Researcher: A loop tyrosine, followed by a proline and a serine, marks the site on this target, a putative beta-lactamase-inhibitor-like PepSY-like domain-containing protein from Flavobacteriales.

The target sequence is: MKKIILGTGLFSLFAFTTVSCNNDDDTNTTQTVELNTLPTEGKNFVTTYFSGTEIARIEKHSPAKVDGTMYEVDFVNRDEVDFDQNGTWLKVEAEGNRPIPTGFILPSIVSYVKMNYPSLEIHQIERKYDGFELELTNDLDLIFNSTGEFIRIQP

The starting design, a 91-residue minibinder, is: RSLRDKTPAELEAQFAGDAELALSELRAEEREIREEYAASGGADEAEFREQLREARALYVRGVRNLYEIYSYRLRGSAVVDRLYAEFLRAA

Computed backbone of the complex, before any changes:
Amino acid sequence: MKKIILGTGLFSLFAFTTVSCNNDDDTNTTQTVELNTLPTEGKNFVTTYFSGTEIARIEKHSPAKVDGTMYEVDFVNRDEVDFDQNGTWLKVEAEGNRPIPTGFILPSIVSYVKMNYPSLEIHQIERKYDGFELELTNDLDLIFNSTGEFIRIQP
Amino acid sequence: RSLRDKTPAELEAQFAGDAELALSELRAEEREIREEYAASGGADEAEFREQLREARALYVRGVRNLYEIYSYRLRGSAVVDRLYAEFLRAA
């Protein structure tokens, strides 16, 4: 990626060097870490909402991924939680068609799903810059704003 | 797995399964409401009727929302139309 910069820096008619997307990968690392490496908020989240399963693996990305993910927690039951550098959850996903815990989700979001899709449950939630994206247990995607108001179904 | 990745037959079956679960939940709620009313000796018939109405309204809303999504994805389906009518009559 970055080492390819060389190939596109030339502005005359061309005998010129190429830029690839540099081999910038020397500075990006992913390592398996222990629970104590998570920020306190992330540790509290795991122990509060995922006490019914065990941690299989935690990966730390240095630097964080472009979406802000620094920690990925995989549980033995194959559920997954992603955290940012501060231990704030970014994505919570259950394996298969299982629901996720909802105690951390804005109550208006939980109520909307219960009122409009009473036979379905929340399978996945992602925090976005401007709101939340949910996937229900029938694969339906719902979009909410940052205050938990329903915006639309995502086709 | 997205709804986009399913065949028409799979979407029709999934609608039926989702709606059947909704009906099962309605029946369980109706049973609880009737048991509570009976245990009270019929003390508040107006509340009993309102509770049944609310449970049925929630069911109808849920099934209608499911119908609209599956019908849109299928670009219409006689199977889903017939099932939807059956689930509405069940309430």
């Amino acid at each position: 990626m970055k080492k390819i910069i060389l190939g596109t820096g030339l502005f005359s008619l061309f005998a010129f060097t190429t830029v690839s997307c540099n081999n910038d990968d020397d500075t990006n690392t992913t390592q398996t870490v222990e629970l104590n490496t998570l920020p306190t908020e992330g540790k509290n989240f795991v122990t509060t909402y995922f006490s019914g399963t065990e941690i299989a693996r935690i990966e730390k990305h240095s630097p964080a991924k472009v979406d802000g993910t620094m920690y990925e927690v995989d549980f033995v039951n194959r559920d997954e939680v992603d955290f940012d550098q501060n231990g704030t959850w970014l994505k919570v996903e259950a394996e298969g068609n299982r629901p996720i815990p909802t105690g951390f989700i804005l109550p208006s979001i939980v109520s909307y799903v219960k009122m409009n899709y009473p036979s379905l449950e929340i399978h996945q939630i992602e925090r976005k810059y401007d709101g939340f994206e949910l996937e229900l247990t029938n694969d339906l995607d719902l979009i909410f704003n940052s205050t938990g108001e329903f915006i639309r179904i995502q086709p | 797995r997205s709804l986009r990745d399913k065949t028409p037959a799979e979407l029709e079956a999934q609608f039926a399964g989702d709606a059947e679960l909704a009906l099962s939940e309605l029946r369980a709620e109706e049973r609880e409401i009737r048991e509570e009313y009976a245990a009270s000796g019929g003390a508040d018939e107006a509340e009993f009727r309102e509770q049944l109405r609310e449970a049925r309204a929630l069911y109808v809303r849920g099934v209608r929302n499911l119908y609209e999504i599956y019908s849109y994805r299928l670009r219409g389906s006689a199977v889903v139309d017939r099932l939807y009518a059956e689930f509405l009559r069940a309430a």

Modeller: Every structure here is a computer prediction, and every outcome is calculated from the modelled interface rather than measured. Each step is compared with the working design, the best variant so far.

Researcher: The first step is L58Y. Leu58, in the binder's second helix, rests against the target's Met115 and Pro118. How does tyrosine fare?

Modeller: It ranks worse. The binder cannot be placed reliably, so its new contacts are uncertain. A larger ring with a polar tip may fit this nonpolar patch less well than leucine.

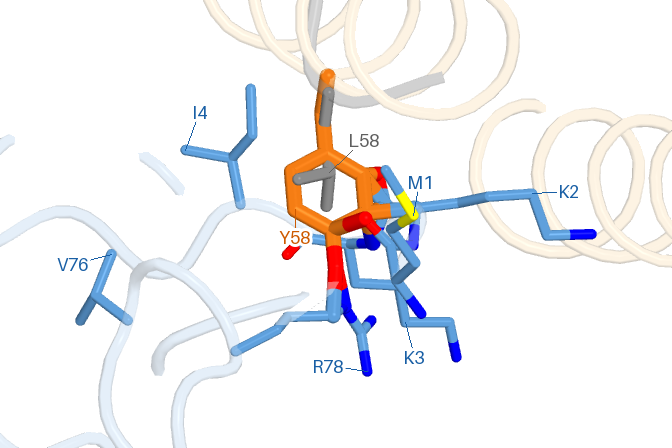
L58Y, with the old binder laid onto the new pose, the old side chain gray, the new one orange and target residues, including Met1, Val76 and Arg78, blue. In every panel, a dashed line is a polar contact in that particular model; the text goes by what most predictions agree on, which may be fewer bonds.

Researcher: Leu3, in the binder's N-terminal loop, lies against the target's Asp139. What does L3N do?

Modeller: It scores below the working design, with no dependable pose. Asparagine may be a poor substitute for leucine's nonpolar packing surface.

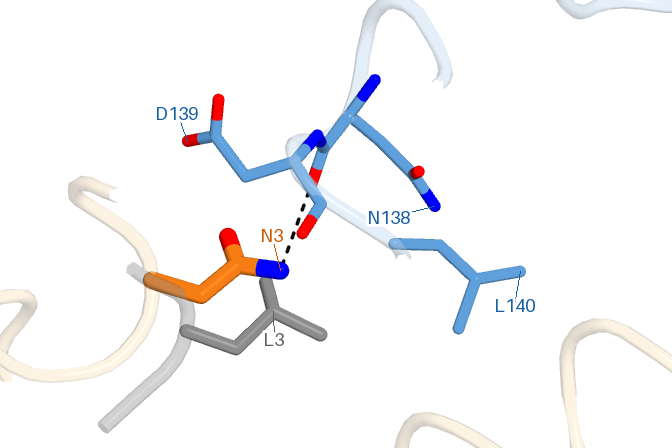
L3N with target residues Asn138, Asp139 and Leu140.

Researcher: In the binder's first helix, Leu21 sits against the target's Ser119. What about L21F?

Modeller: That is predicted to be deleterious. The binder's position becomes uncertain, perhaps because a rigid aromatic ring is too bulky beside this target loop.

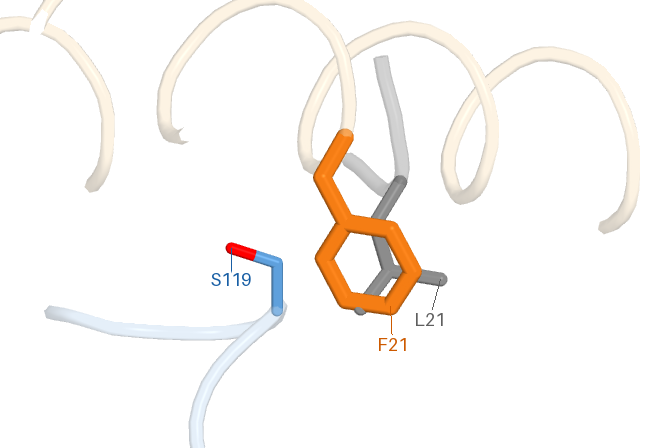
L21F with target residue Ser119.

Researcher: R1Q changes the binder's first residue, an arginine that only grazes the target's Glu135 and Asp139. How does it compare?

Modeller: It ranks worse and gives no trustworthy pose. Both target residues are acidic, so losing a positive charge could cost an attraction that needs little direct contact.

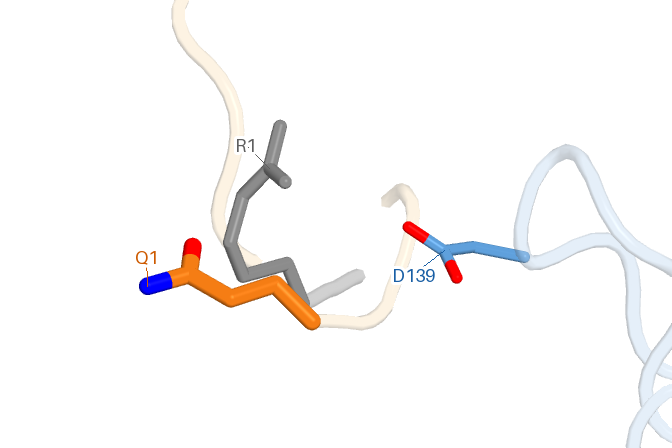
R1Q with target residue Asp139.

Researcher: Next along that binder loop, Ser2 just brushes the target's Asp139. What happens with S2H?

Modeller: S2H ranks better and enters the working design. His2 rests against the target's Asp141 and hydrogen-bonds to it, while the binder's Arg73 gains a hydrogen bond to the backbone of target Gln154. Histidine probably reaches an acidic partner too distant for serine.

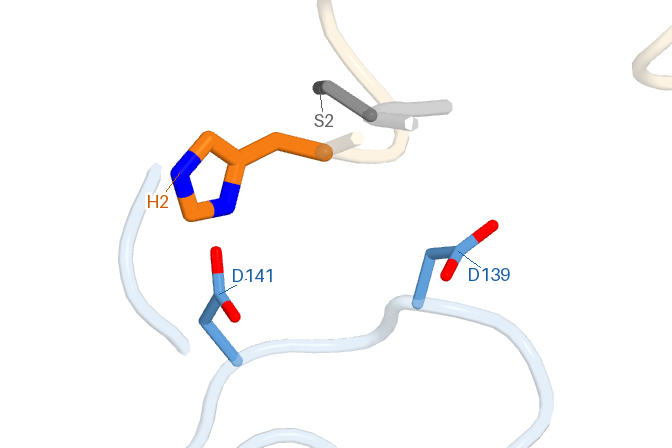
S2H with target residues Asp139 and Asp141.

Researcher: The binder's Arg1 still only skims the target's Glu135 and Asp139. How does R1N fare?

Modeller: It scores below the working design, and the pose is unreliable. Both neutral amides have now fallen short of arginine, which suggests that its charge or its reach matters.

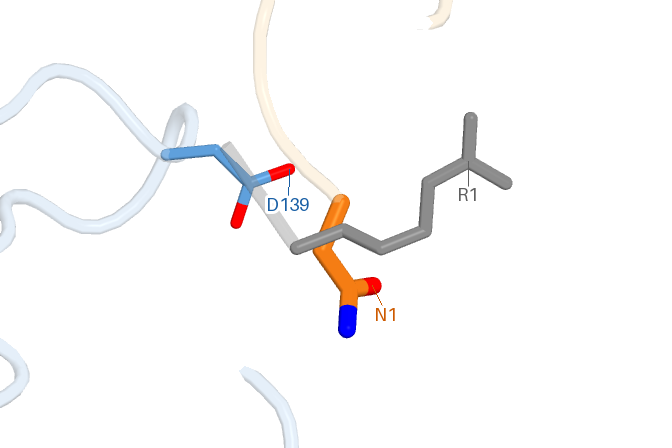
R1N with target residue Asp139.

Researcher: Glu25, in the binder's first helix, leans on the target's Ser119. What is the effect of E25Q?

Modeller: The mutation is predicted to be beneficial and is carried forward with S2H. Gln25 still lies against Ser119, and the binder's Arg73 loses its packing against target Pro155, so the contacts don't explain the gain. Removing a negative charge may suit a site with several acidic residues.

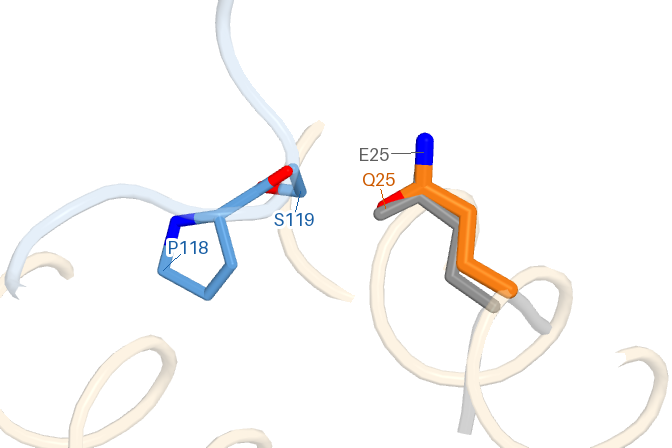
E25Q with target residues Pro118 and Ser119.

Researcher: L21N replaces the binder leucine that rests on the target's Ser119. What does a polar side chain do there?

Modeller: It is predicted to be neutral, so the working design keeps leucine. Asn21 makes only glancing contact with Serine 119 of the target. Taken with the phenylalanine result, this suggests that avoiding bulk matters more here than close packing.

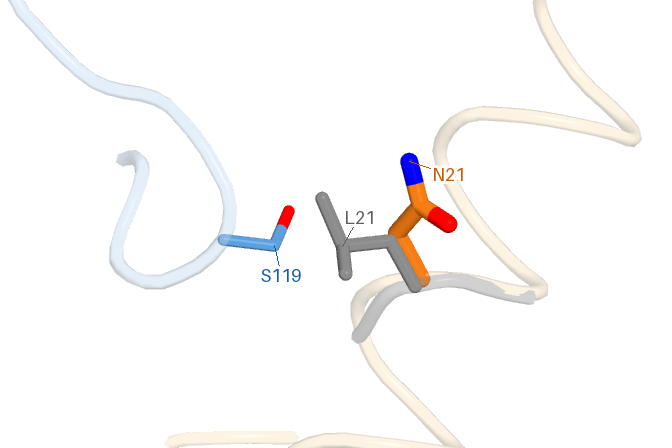
L21N with target residue Ser119.

Researcher: Gly62, in the binder's second helix, has marginal contact with the target's Asn116 and Pro118. And G62S?

Modeller: It ranks far worse, leaving no reliable placement. Having no side chain, glycine probably lets the helix approach the target so closely that even serine crowds it.

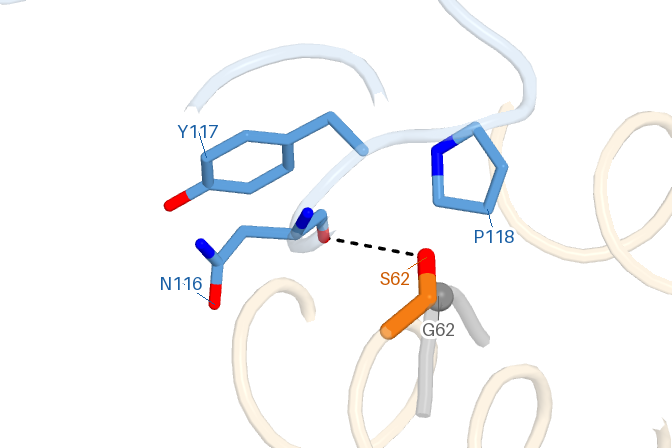
G62S with target residues Asn116, Tyr117 and Pro118.

Researcher: Asp18, in the binder's first helix, hydrogen-bonds to the target's Asn138. How does D18L do?

Modeller: It scores above the working design and is kept. Leu18 packs against target Leu120, and its backbone hydrogen-bonds to target Ser119. The binder also gains packing from Leu3 and Arg61 onto the target's Asp139 and Asn116, respectively, and a hydrogen bond from Gln25 to the backbone of target Pro118.

In exchange, the binder's His2 loses its hydrogen bond to target Asp141, Lys6 its salt bridge to target Asp139, and Gln14 its hydrogen bond to the backbone of target Asn138. Pairing two leucines and shedding a negative charge plausibly outweigh those losses.

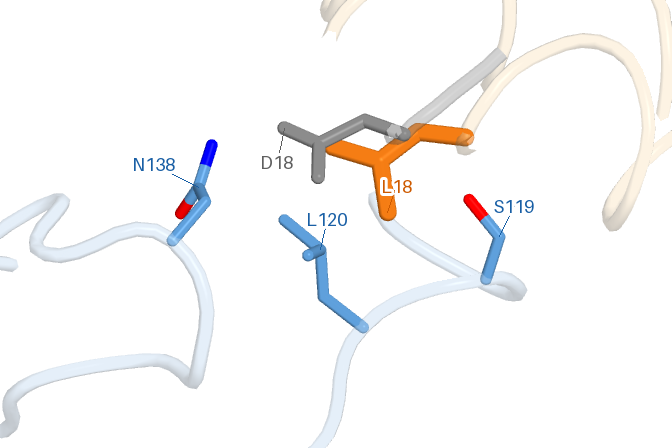
D18L with target residues Ser119, Leu120 and Asn138.

Researcher: The binder's Leu21 still contacts the target's Ser119. What does L21F do in this new background?

Modeller: It scores far below the working design, again without a credible pose. The neighbouring mutations apparently make no room for the ring.

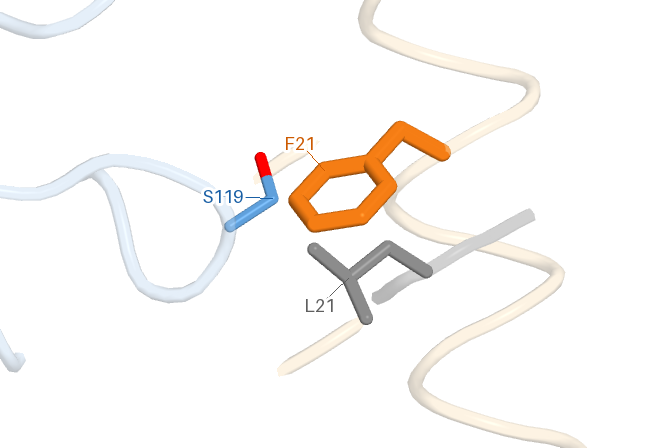
L21F with target residue Ser119.

Researcher: Ile69, in the binder's second helix, nestles against the target's Tyr117 and Leu140. What about I69H?

Modeller: That is predicted to be strongly deleterious, and the binder's placement is in doubt. Those target side chains form a hydrophobic surface, which likely suits isoleucine better than a polar imidazole ring.

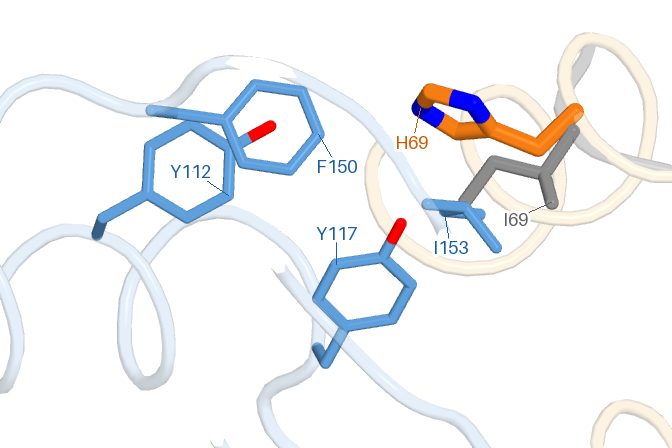
I69H, with the old binder laid onto the new pose and target residues Tyr112, Tyr117, Phe150 and Ile153.

Researcher: On the same binder helix, Asn65 hydrogen-bonds to the backbone of target Asn116 and lies against target Tyr117. How does N65F compare?

Modeller: It ranks far worse, with no convincing pose. Phenylalanine's side chain cannot make that hydrogen bond, and it may be too large to sit so near the target's backbone.

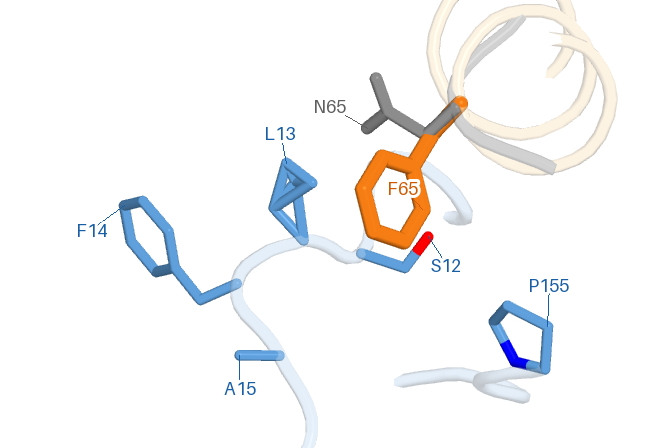
N65F, with the old binder laid onto the new pose and target residues including Leu13, Phe14 and Pro155.

Researcher: Farther along, the binder's Tyr72 rests on the target's Pro155. What does Y72R give?

Modeller: A design that scores far below the working one. Arg72 finds no consistent partner. The binder's Arg61 also loses its packing against target Asn116, and its Arg73 a hydrogen bond to the backbone of target Asn138. Aromatic rings pack well against proline, so tyrosine may steady this end of the helix.

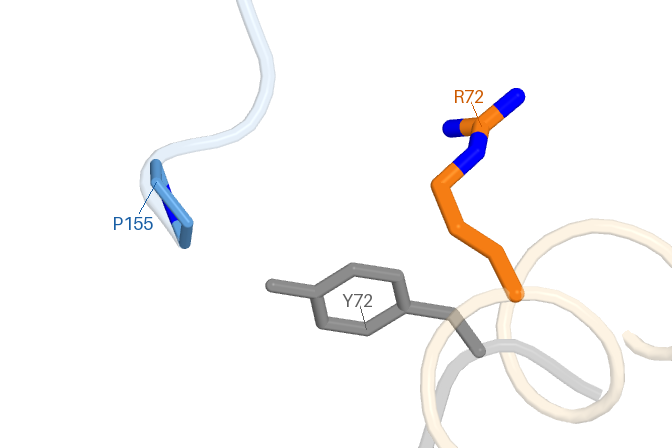
Y72R with target residue Pro155.

Researcher: Ala22, in the binder's first helix, hardly reaches the target's Ser119. How does A22Y fare?

Modeller: It ranks far worse. The pose is too uncertain to read contacts from, but tyrosine probably needs more space than this position offers.

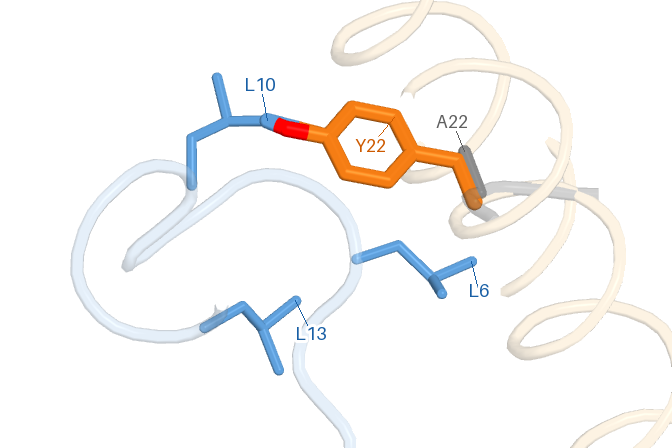
A22Y, with the old binder laid onto the new pose and target residues Leu6, Leu10 and Leu13.

Researcher: Arg61, in the binder's second helix, lies along the target's Asn116. What happens with R61M?

Modeller: The mutation is predicted to be strongly deleterious, and no dependable pose emerges. Methionine keeps a long, flexible chain, so the missing feature is probably arginine's charge or its capacity to donate hydrogen bonds.

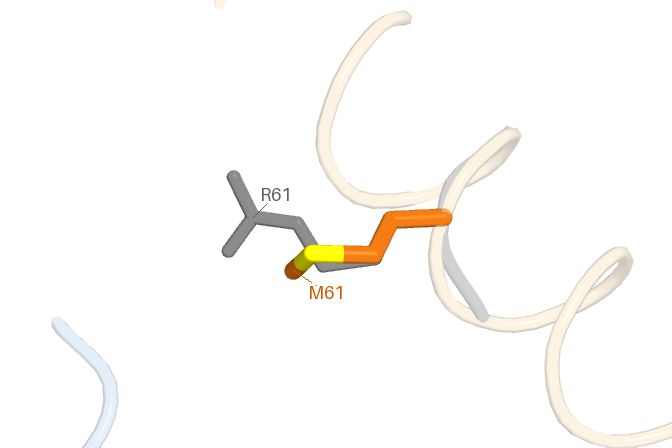
R61M, with the old binder laid onto the new pose.

Researcher: Back in the binder's loop, Leu3 sits against the target's Asp139. What about L3V?

Modeller: Valine scores far below leucine. It only brushes the target's Asp139 and Pro155. Since asparagine also ranks worse here, the position seems to need both leucine's length and its nonpolar character.

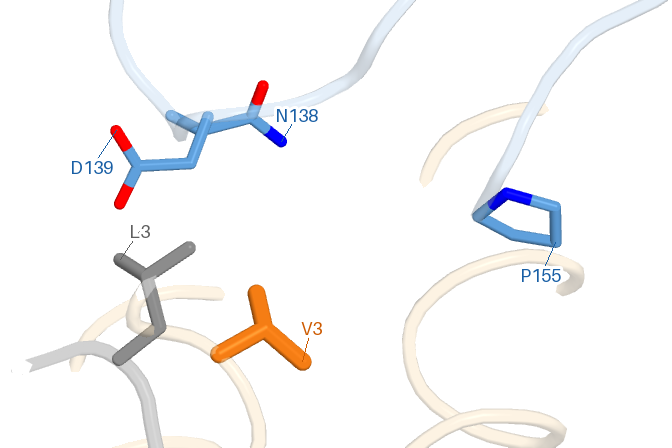
L3V with target residues Asn138, Asp139 and Pro155.

Researcher: A22S adds a hydroxyl to the binder alanine that just grazes the target's Ser119. How does it compare?

Modeller: It ranks far better and joins the working design. Ser22 hydrogen-bonds to target Ser119, and the binder's His2 regains its hydrogen bond to target Asp141. The binder's Leu3 shifts its packing from target Asp139 to Leu140 and forms a backbone-to-backbone hydrogen bond with Asp139. Lost are the hydrogen bonds from the binder's Leu18 backbone to target Ser119 and from its Gln25 to the backbone of target Pro118. Serine seems small enough to fit where tyrosine does not, while offering the polar group that alanine lacks.

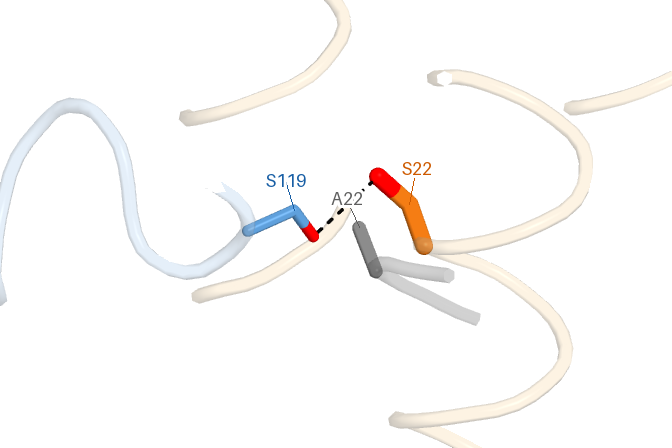
A22S with target residue Ser119.

Researcher: Which design is best overall?

Modeller: The one carrying S2H/D18L/A22S/E25Q. It ranks far better than the start, and its interface is predicted with confidence.

Its sequence is: RHLRDKTPAELEAQFAGLAELSLSQLRAEEREIREEYAASGGADEAEFREQLREARALYVRGVRNLYEIYSYRLRGSAVVDRLYAEFLRAA

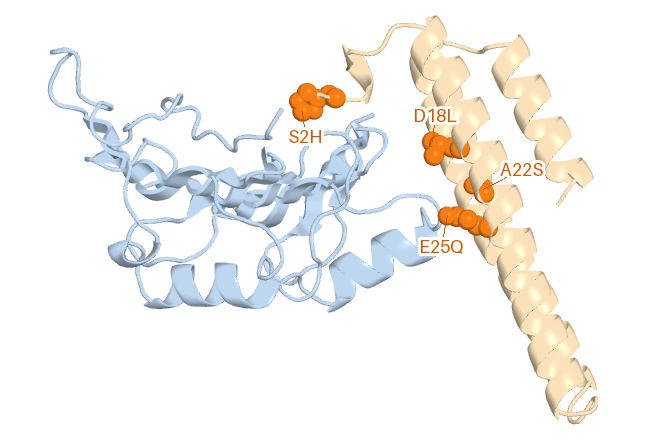
The whole final complex, with the target pale blue, the binder pale orange and the side chains that differ from the start as orange spheres.

Researcher: What does this target want from a binder?

Modeller: The predictions favor a second helix fitted closely around the target's Tyr117. The binder's Leu66 and Ile69 cover that ring, with Ile69 also reaching target Leu140 and Ile153. On either side, the binder's Leu58 meets target Met115 and Pro118, and its aromatic Tyr72 meets target Pro155. The binder's polar Arg61 and Asn65 hydrogen-bond to target Asn116, with glycine preferred between them at position 62.

On the binder's first helix, they favor hydrophobic Leu18 against target Leu120, with small Ser22 and neutral Gln25 hydrogen-bonding to target Ser119. In the binder's loop, they favor Leu3 against target Leu140, and positive or hydrogen-bonding side chains toward the target's acidic strand: the binder keeps Arg1, its His2 and Arg4 engage target Asp141, and its Lys6 pairs with target Asp139.

The predictions disfavor aromatic bulk at binder positions 21, 22, 58 and 65, even a small side chain at 62, polar replacements at 3 and 69, a shorter chain at 3, and the loss of arginine at 1 or 61 or of tyrosine at 72.